# Side-chain recognition between a minibinder and a Drosophila cystatin domain protein

The starting design was a 63-residue minibinder that laid two helices and a short strand against a cystatin domain-containing protein from Drosophila.

Target: MSGWLWFLVCLGFSIAAHHRSFRFEVNNFYIRPTVRDIFESINWTQPNRSTLSIAWILKRQIDQMDLETSLDIIKSDKQKMRLYHIRLDACKFLTTIHKNRIFTLLAKSVNRGSNEHLKCPLKPSFNYTISNMHLSEDDFPQYVPECHFKAISKFYIHQKVAVRMLLEGEVDYKH

Starting design: MKLSKKLQELIEYAILLEMIADLPEAGEEEGFGEEIEISDEVKKEYERIKKRVAKRLKEEAKQ

Co-folded model of the target and the binder:
Amino acid sequence: MSGWLWFLVCLGFSIAAHHRSFRFEVNNFYIRPTVRDIFESINWTQPNRSTLSIAWILKRQIDQMDLETSLDIIKSDKQKMRLYHIRLDACKFLTTIHKNRIFTLLAKSVNRGSNEHLKCPLKPSFNYTISNMHLSEDDFPQYVPECHFKAISKFYIHQKVAVRMLLEGEVDYKH
Amino acid sequence: MKLSKKLQELIEYAILLEMIADLPEAGEEEGFGEEIEISDEVKKEYERIKKRVAKRLKEEAKQ
């Protein structure tokens, strides 16, 4: 880990001292299955501007799953930036005790509201739910640039895209 | 030591960029990452912001 950034933390900045002035807000979200034989049902709602609830029932057991995801932002000065493009083993990700802060908050946002501990194999004919899924602003540094963000995700089963997801939203300081 | 609000924001932004830039190494170390790419724009921004923090820290230390 970077010794330079460790030095900056030692200058006395405290993550725990203050609530964040910003909120993550979701403007657009959808899930689209791209194969016919995976989902008995899948649906979602948006209880408020910062949370999503998702429910799904599988037609068959899922033993293997990869996630490919990318994140782009447009900052308030109109500067566009791709932050990352990630391909990962989703089954392994779900069961890893993460050390990286971003991976930890992603796993936490999924697991916190789940009615079942998510792990592979995923069960058929079971109503999986994630209630009130959100990112906790307190898990981030005290400053995050105002921006519009767009995340595009694909889930692969046996190297075929089975689900596409889009999440768009904003980081907003007006609260 | 009292830091200006602007310097504090730059430091917090540098922390955020470092968290993002560390993802490839973290994914390899945790064993689930197949391919993790951080854009060149993030790498450039991270280096640029680190330089700005260092410069502003020196300027404020002299005042």

The binder's first helix ran past target L5 and L8, the loop at P141–P145 and the helix at R101–F103. Binder F32 then nestled among target L88, F93 and their neighbours, and binder residues 34–39 paired backbones with the target strand at L83–R87. The second helix reached target M81 and K75.

All structures and binding outcomes here were computed, and none was confirmed by measurement. Each variant was made from, and compared with, the best design so far, called the reference.

## M19A and S39Y

Binder M19 lay against target R101, I102 and P141, while S39 hydrogen-bonded to the target backbone at R82 and L83. With M19A and S39Y swapped in, the design ended up a weaker predicted binder. A19 kept I102 and gained a backbone bond to target N100. Y39 spread along the strand but lost the R82 bond. Either reduced packing or that missing bond could have been responsible.

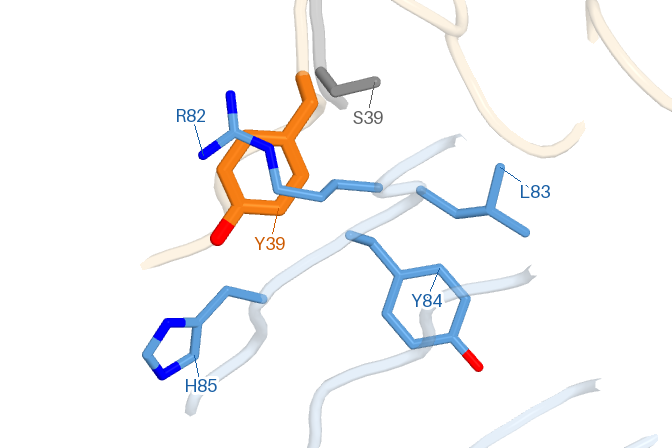
S39Y beside target R82–H85, with the old side chain gray, the new one orange and target residues blue. Only one of the repeated predictions is pictured each time, with dashes for its possible hydrogen bonds; the discussion ignores those that don't recur across predictions.

## G27M and S39W

Binder G27 only grazed target F103, and S39 held target R82 and L83. Predicted binding with G27M and S39W stayed put. M27 reached target I86 and F103, while W39 traded both hydrogen bonds for packing against target L83 and Y84. Gains and losses may have cancelled.

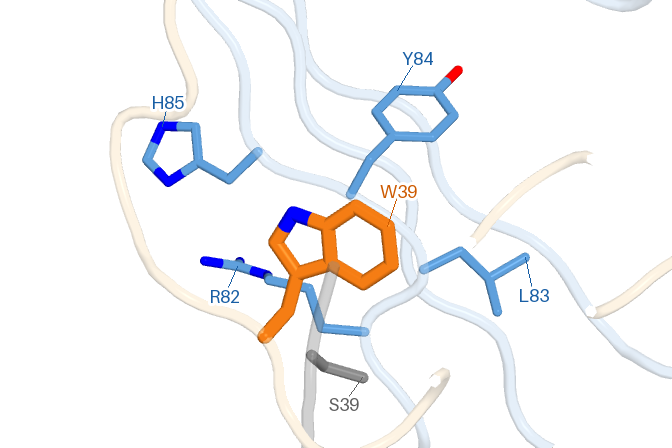
S39W beside target R82, L83, Y84 and H85.

## E12D and I38V

Binder E12 rested on target P141–Y143 and bonded to the Q142 backbone, while I38 brushed target L83 and Y84. The model suggested that E12D with I38V left affinity higher than before, and this variant became the reference. D12 bonded to the Y143 backbone, and V38 remained peripheral. The shorter acid may have fitted the loop better, although neither change was tried alone.

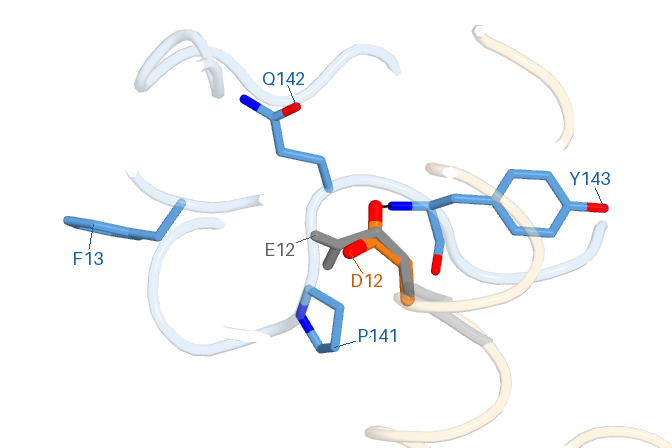
E12D beside target P141, Q142 and Y143.

## L23N and F32N

Binder L23 sat against target Y84, I102 and F103, and F32 against target L88, K92, F93 and H98. Modeling suggested that, upon L23N and F32N, the binder lost a great deal of affinity. The pose shifted, leaving N23 on target K99 and N32 scarcely reaching it. Small polar amides probably could not replace hydrocarbon on these largely nonpolar patches.

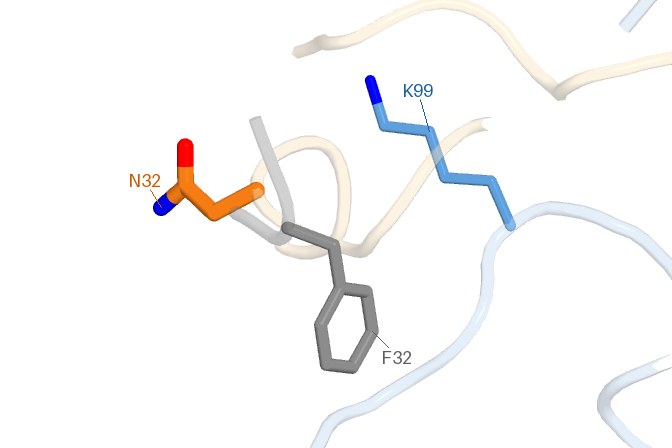
F32N near target K99, with the old binder laid onto the new pose.

## I15K and E18Q

Binder I15 touched target V9 and P141, and E18 touched target L5. Compared with the reference, the variant carrying I15K and E18Q showed no change in predicted affinity. K15 only skimmed P141 and Q18 had no lasting partner, suggesting that the original contacts contributed little.

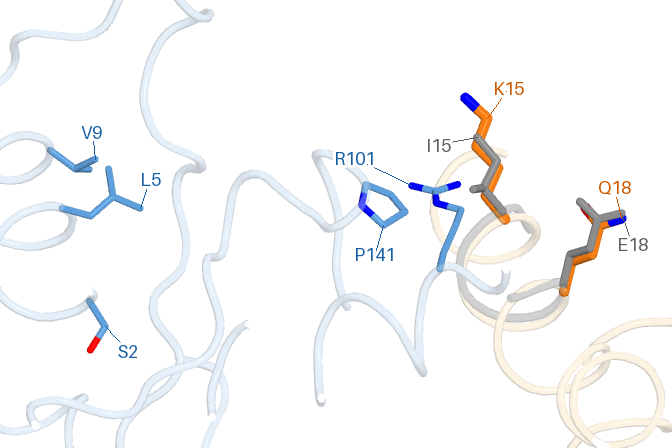
I15K and E18Q near target L5, V9 and P141.

## E30H and V38I

Binder E30 hydrogen-bonded to target H98 and the backbone of K99 and N100, while V38 grazed the target strand. Swapping in E30H and V38I gave a weaker predicted binder. H30 touched only target T96, and I38 stayed marginal. The likely cost was the carboxylate, which can accept several hydrogen bonds at once.

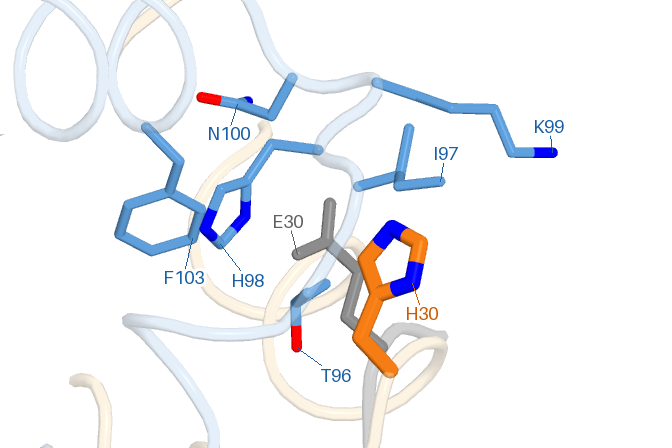
E30H beside target T96–N100 and F103.

## L16F and E18D

Binder L16 met target F140 and V144, and E18 met target L5. With L16F and E18D, computed binding went down. D18 kept L5, but F16 left F140 and added target L83 and P145, while binder D12 lost its bond to target Y143. The bulkier ring may have disturbed the fit along this loop.

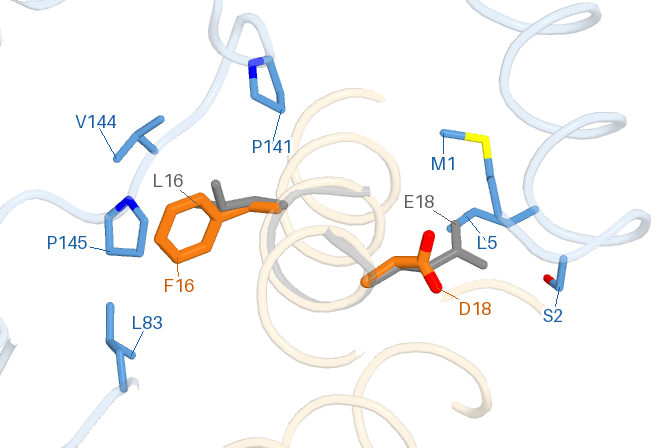
L16F and E18D with target L5, L83, V144 and P145.

## F32W and E41W

Binder F32 lay among target L88, K92, F93 and H98, and E41 leaned on target M81. According to the model, F32W with E41W left affinity where it was. W32 added target T96 and F103, and W41 added target L83, but binder G31 and E45 lost polar contacts. The site around position 32 apparently accepted a larger aromatic ring, though the extra packing brought no net benefit.

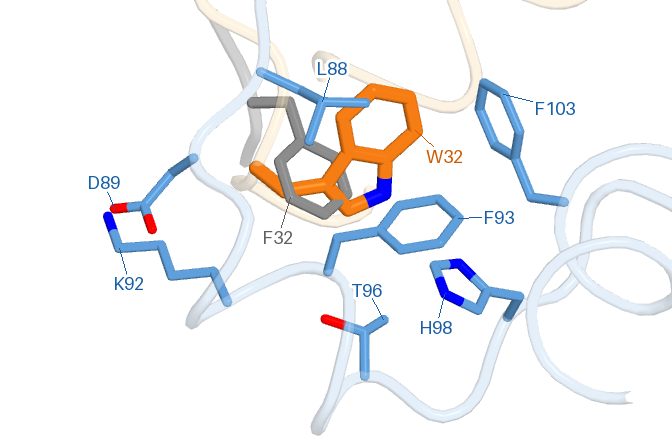
F32W among target L88, K92, F93, T96, H98 and F103.

## Q8V and L23F

Binder Q8 hardly reached the target's I15, while L23 rested on target Y84, I102 and F103. Modeling indicated that the binder lost affinity upon Q8V and L23F. V8 settled against target I15, and F23 kept all three partners and added target N100. These contacts did not explain the loss.

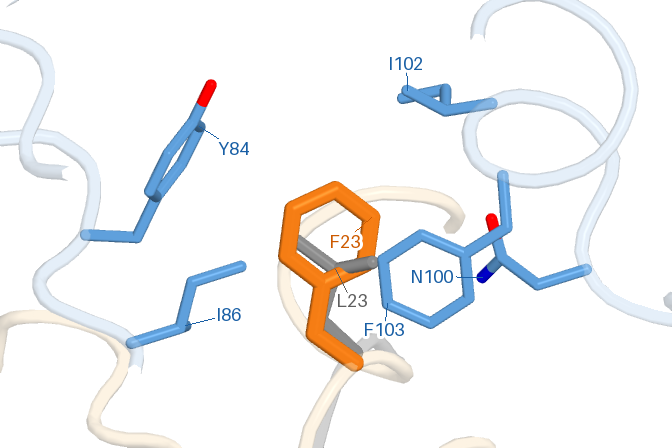
L23F beside target Y84, N100, I102 and F103.

## E45D and Y46N

In the second helix, binder E45 formed a salt bridge with target K75, and Y46 touched target L5. Against the reference, the variant carrying E45D and Y46N showed a loss of predicted affinity. Both shorter side chains largely disengaged, and binder E30 lost its bond to target H98. Less support from this helix may have altered how the first one sat.

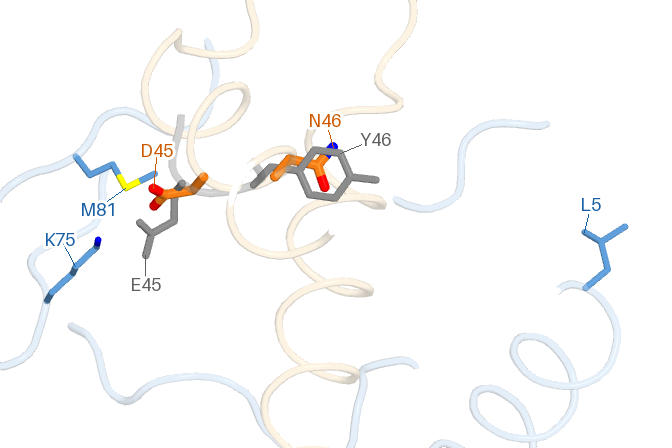
E45D and Y46N near target L5, K75 and M81.

## Y13L and E34A

Binder Y13 lay on target Y143 and P145, whereas E34 had no persistent contact in the reference. With Y13L and E34A swapped in, the design ended up a stronger predicted binder and became the reference. L13 kept P145, A34 brushed target R87 and L88, and binder I36 gained target F103, although the E45 salt bridge disappeared. A more compact fit at position 13 or removal of an unpartnered charge might have helped.

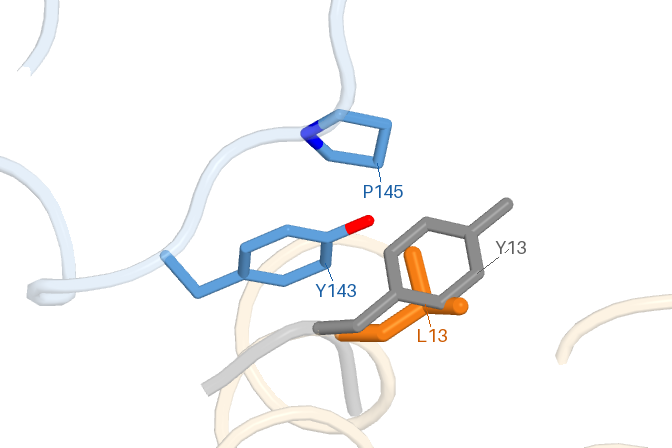
Y13L beside target Y143 and P145.

## E18Q and V38I

Binder E18 now touched target M1 and S2, bonding to the S2 backbone, while V38 skimmed target L83 and Y84. Predicted binding with E18Q and V38I held steady. Q18 gave up those contacts, I38 met Y84, and binder S39 lost its bond to L83. This tolerance of isoleucine pointed indirectly to E12D and E30H as the causes of their variants' outcomes.

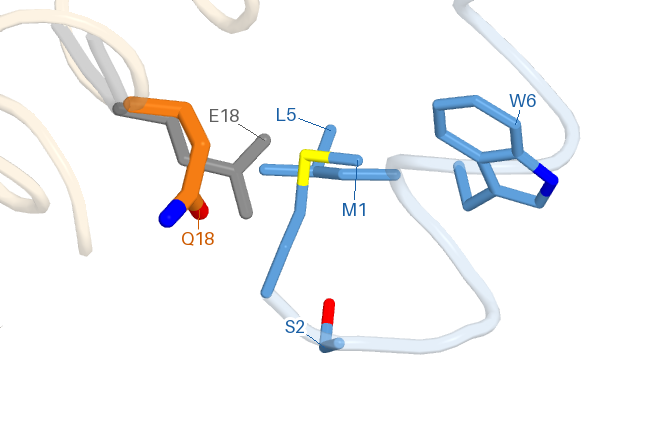
E18Q near target M1, S2, L5 and W6.

## L3I and E35D

Binder L3 grazed target G12, and E35 paired backbones with target R87. The model suggested that L3I with E35D left affinity unchanged. I3 stayed at the margin and D35 kept the pairing, as would be expected of a bond made by the main chain.

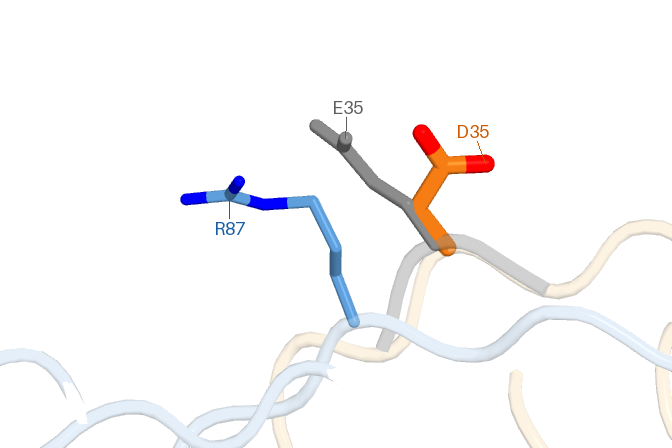
E35D beside target R87.

## L3F and L57K

Binder L3 and L57 made only glancing contact with target G12 and L8, respectively. Modeling suggested that, upon L3F and L57K, the binder retained its affinity. Neither new side chain engaged the target steadily, so both positions probably lay outside the working interface.

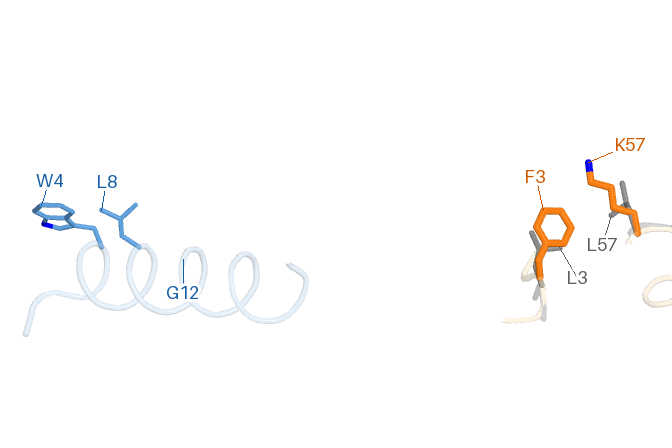
L3F and L57K with target W4, L8 and G12.

## E18D and E35T

Binder E18 contacted target M1 and S2, and E35 paired with target R87. Relative to the reference, the variant carrying E18D and E35T showed no change in computed affinity. D18 disengaged, while T35 preserved the backbone bond. Neither the contacts with the target's N-terminus nor the charge at position 35 seemed necessary.

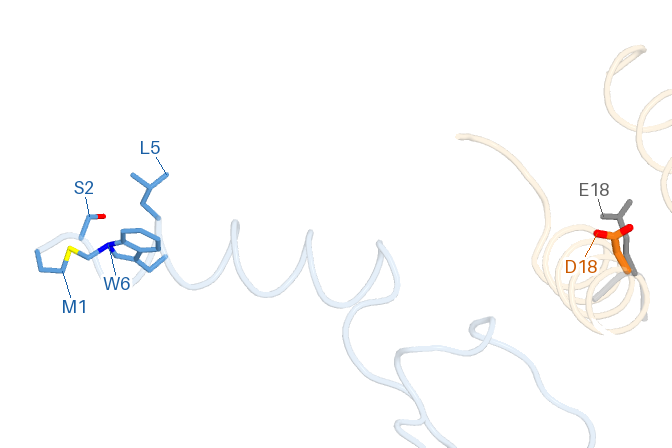
E18D near target M1, S2, L5 and W6.

## L23H and A26R

Binder L23 covered target Y84, I102 and F103, and A26 sat against target N100 and F103. Swapping in L23H and A26R produced a far weaker predicted binder. H23 left the hydrophobic patch to bond with N100, and R26 found no stable partner. As with L23N, losing this packing probably hurt, though arginine may also have been too large for alanine's place.

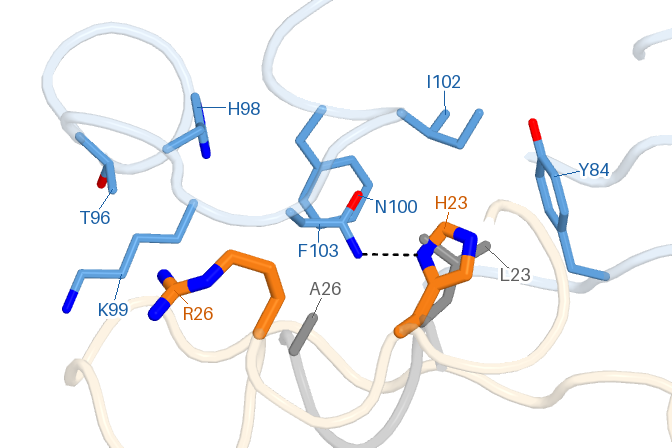
L23H and A26R near target Y84, N100, I102 and F103.

## F32Y and S39I

Binder F32 occupied the site lined by target L88, K92, F93, T96, H98 and F103, while S39 bonded to target R82 and L83. With F32Y and S39I, predicted binding fell sharply. Y32 lost K92 but bonded to H98 and the target D89 backbone, and I39 lost both of serine's bonds. Because the S39W variant had tolerated that loss, a hydroxyl in a nonpolar site or isoleucine's branching beside the strand may have mattered more.

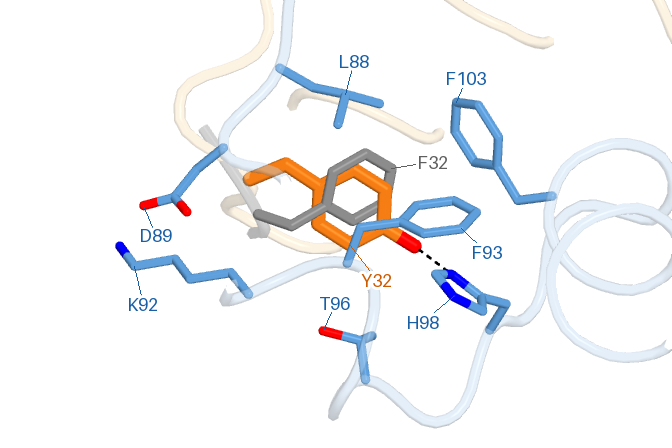
F32Y among target L88, D89, K92, F93, H98 and F103.

## E9N and I15V

Binder E9 rested on target Y143, and binder I15 on target V9 and P141. In the model, E9N with I15V left affinity where it was. N9 kept Y143 and V15 kept P141, so shorter side chains apparently sufficed.

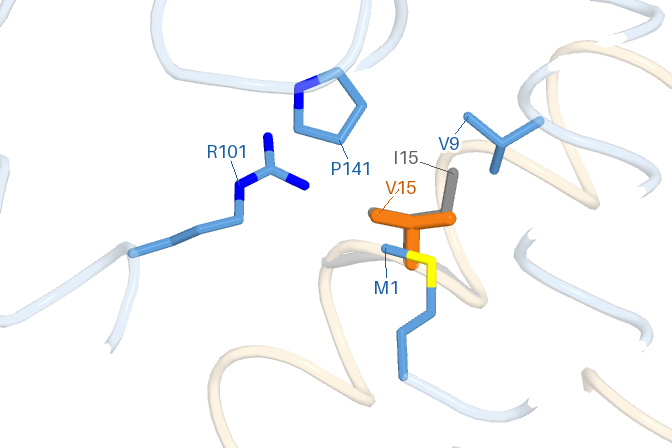
I15V near target V9, R101 and P141.

## L16Y and V53A

Binder L16 lay against target F140 and V144, and V53 brushed target L8. Modeling suggested that, upon L16Y and V53A, the binder suffered a large loss of affinity. Y16 kept only F140, and A53 remained marginal. Together with L16F, this suggested that aromatic rings fitted position 16 poorly, although V53A might also have loosened the binder's own core.

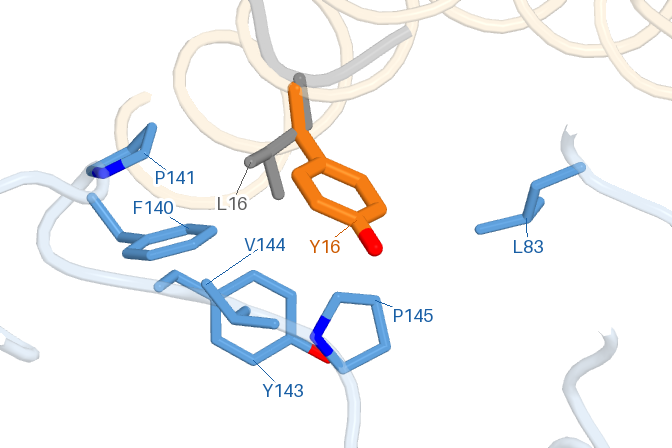
L16Y beside target L83, F140, V144 and P145.

## The final design and what the target favored

The best design carried E12D, Y13L, E34A and I38V, and was predicted to bind far better than the start, with a confidently modelled interface.

Final design: MKLSKKLQELIDLAILLEMIADLPEAGEEEGFGAEIEVSDEVKKEYERIKKRVAKRLKEEAKQ

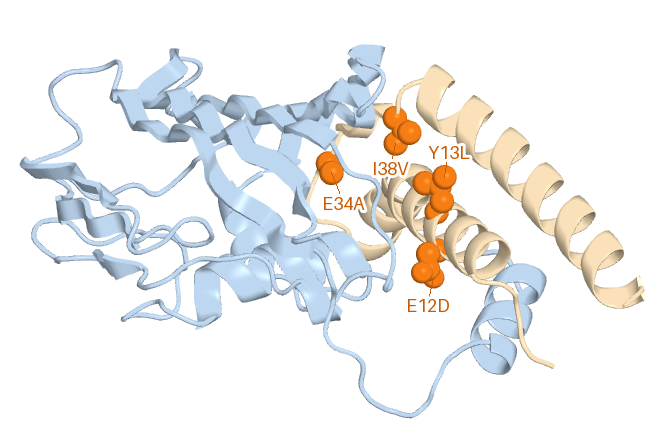
The final complex, with the target pale blue, the binder pale orange and side chains that differ from the start as orange spheres.

Because changes came in pairs, preferences at single positions remained inferences. The predictions favored three hydrophobic anchors on the binder: leucine at 16 against target F140 and V144, leucine at 23 against target Y84, I102 and F103, and phenylalanine or tryptophan at 32 beside target L88 and F93. Around these, they favored aspartate at 12 for the target's Q142–Y143 backbone and glutamate at 30 for its H98–N100 loop, along with binder L13, M19, A26 and A34. The binder strand paired through its backbone, and positions 3, 9, 15, 18, 35 and 57 appeared permissive.

The predictions disfavored aromatic rings at binder position 16, polar or aromatic replacements at 23, asparagine or tyrosine at 32, histidine at 30, and shortening 45 and 46 together. No variant replacing S39 improved on its reference, and added bulk or extra contacts did not reliably raise predicted affinity.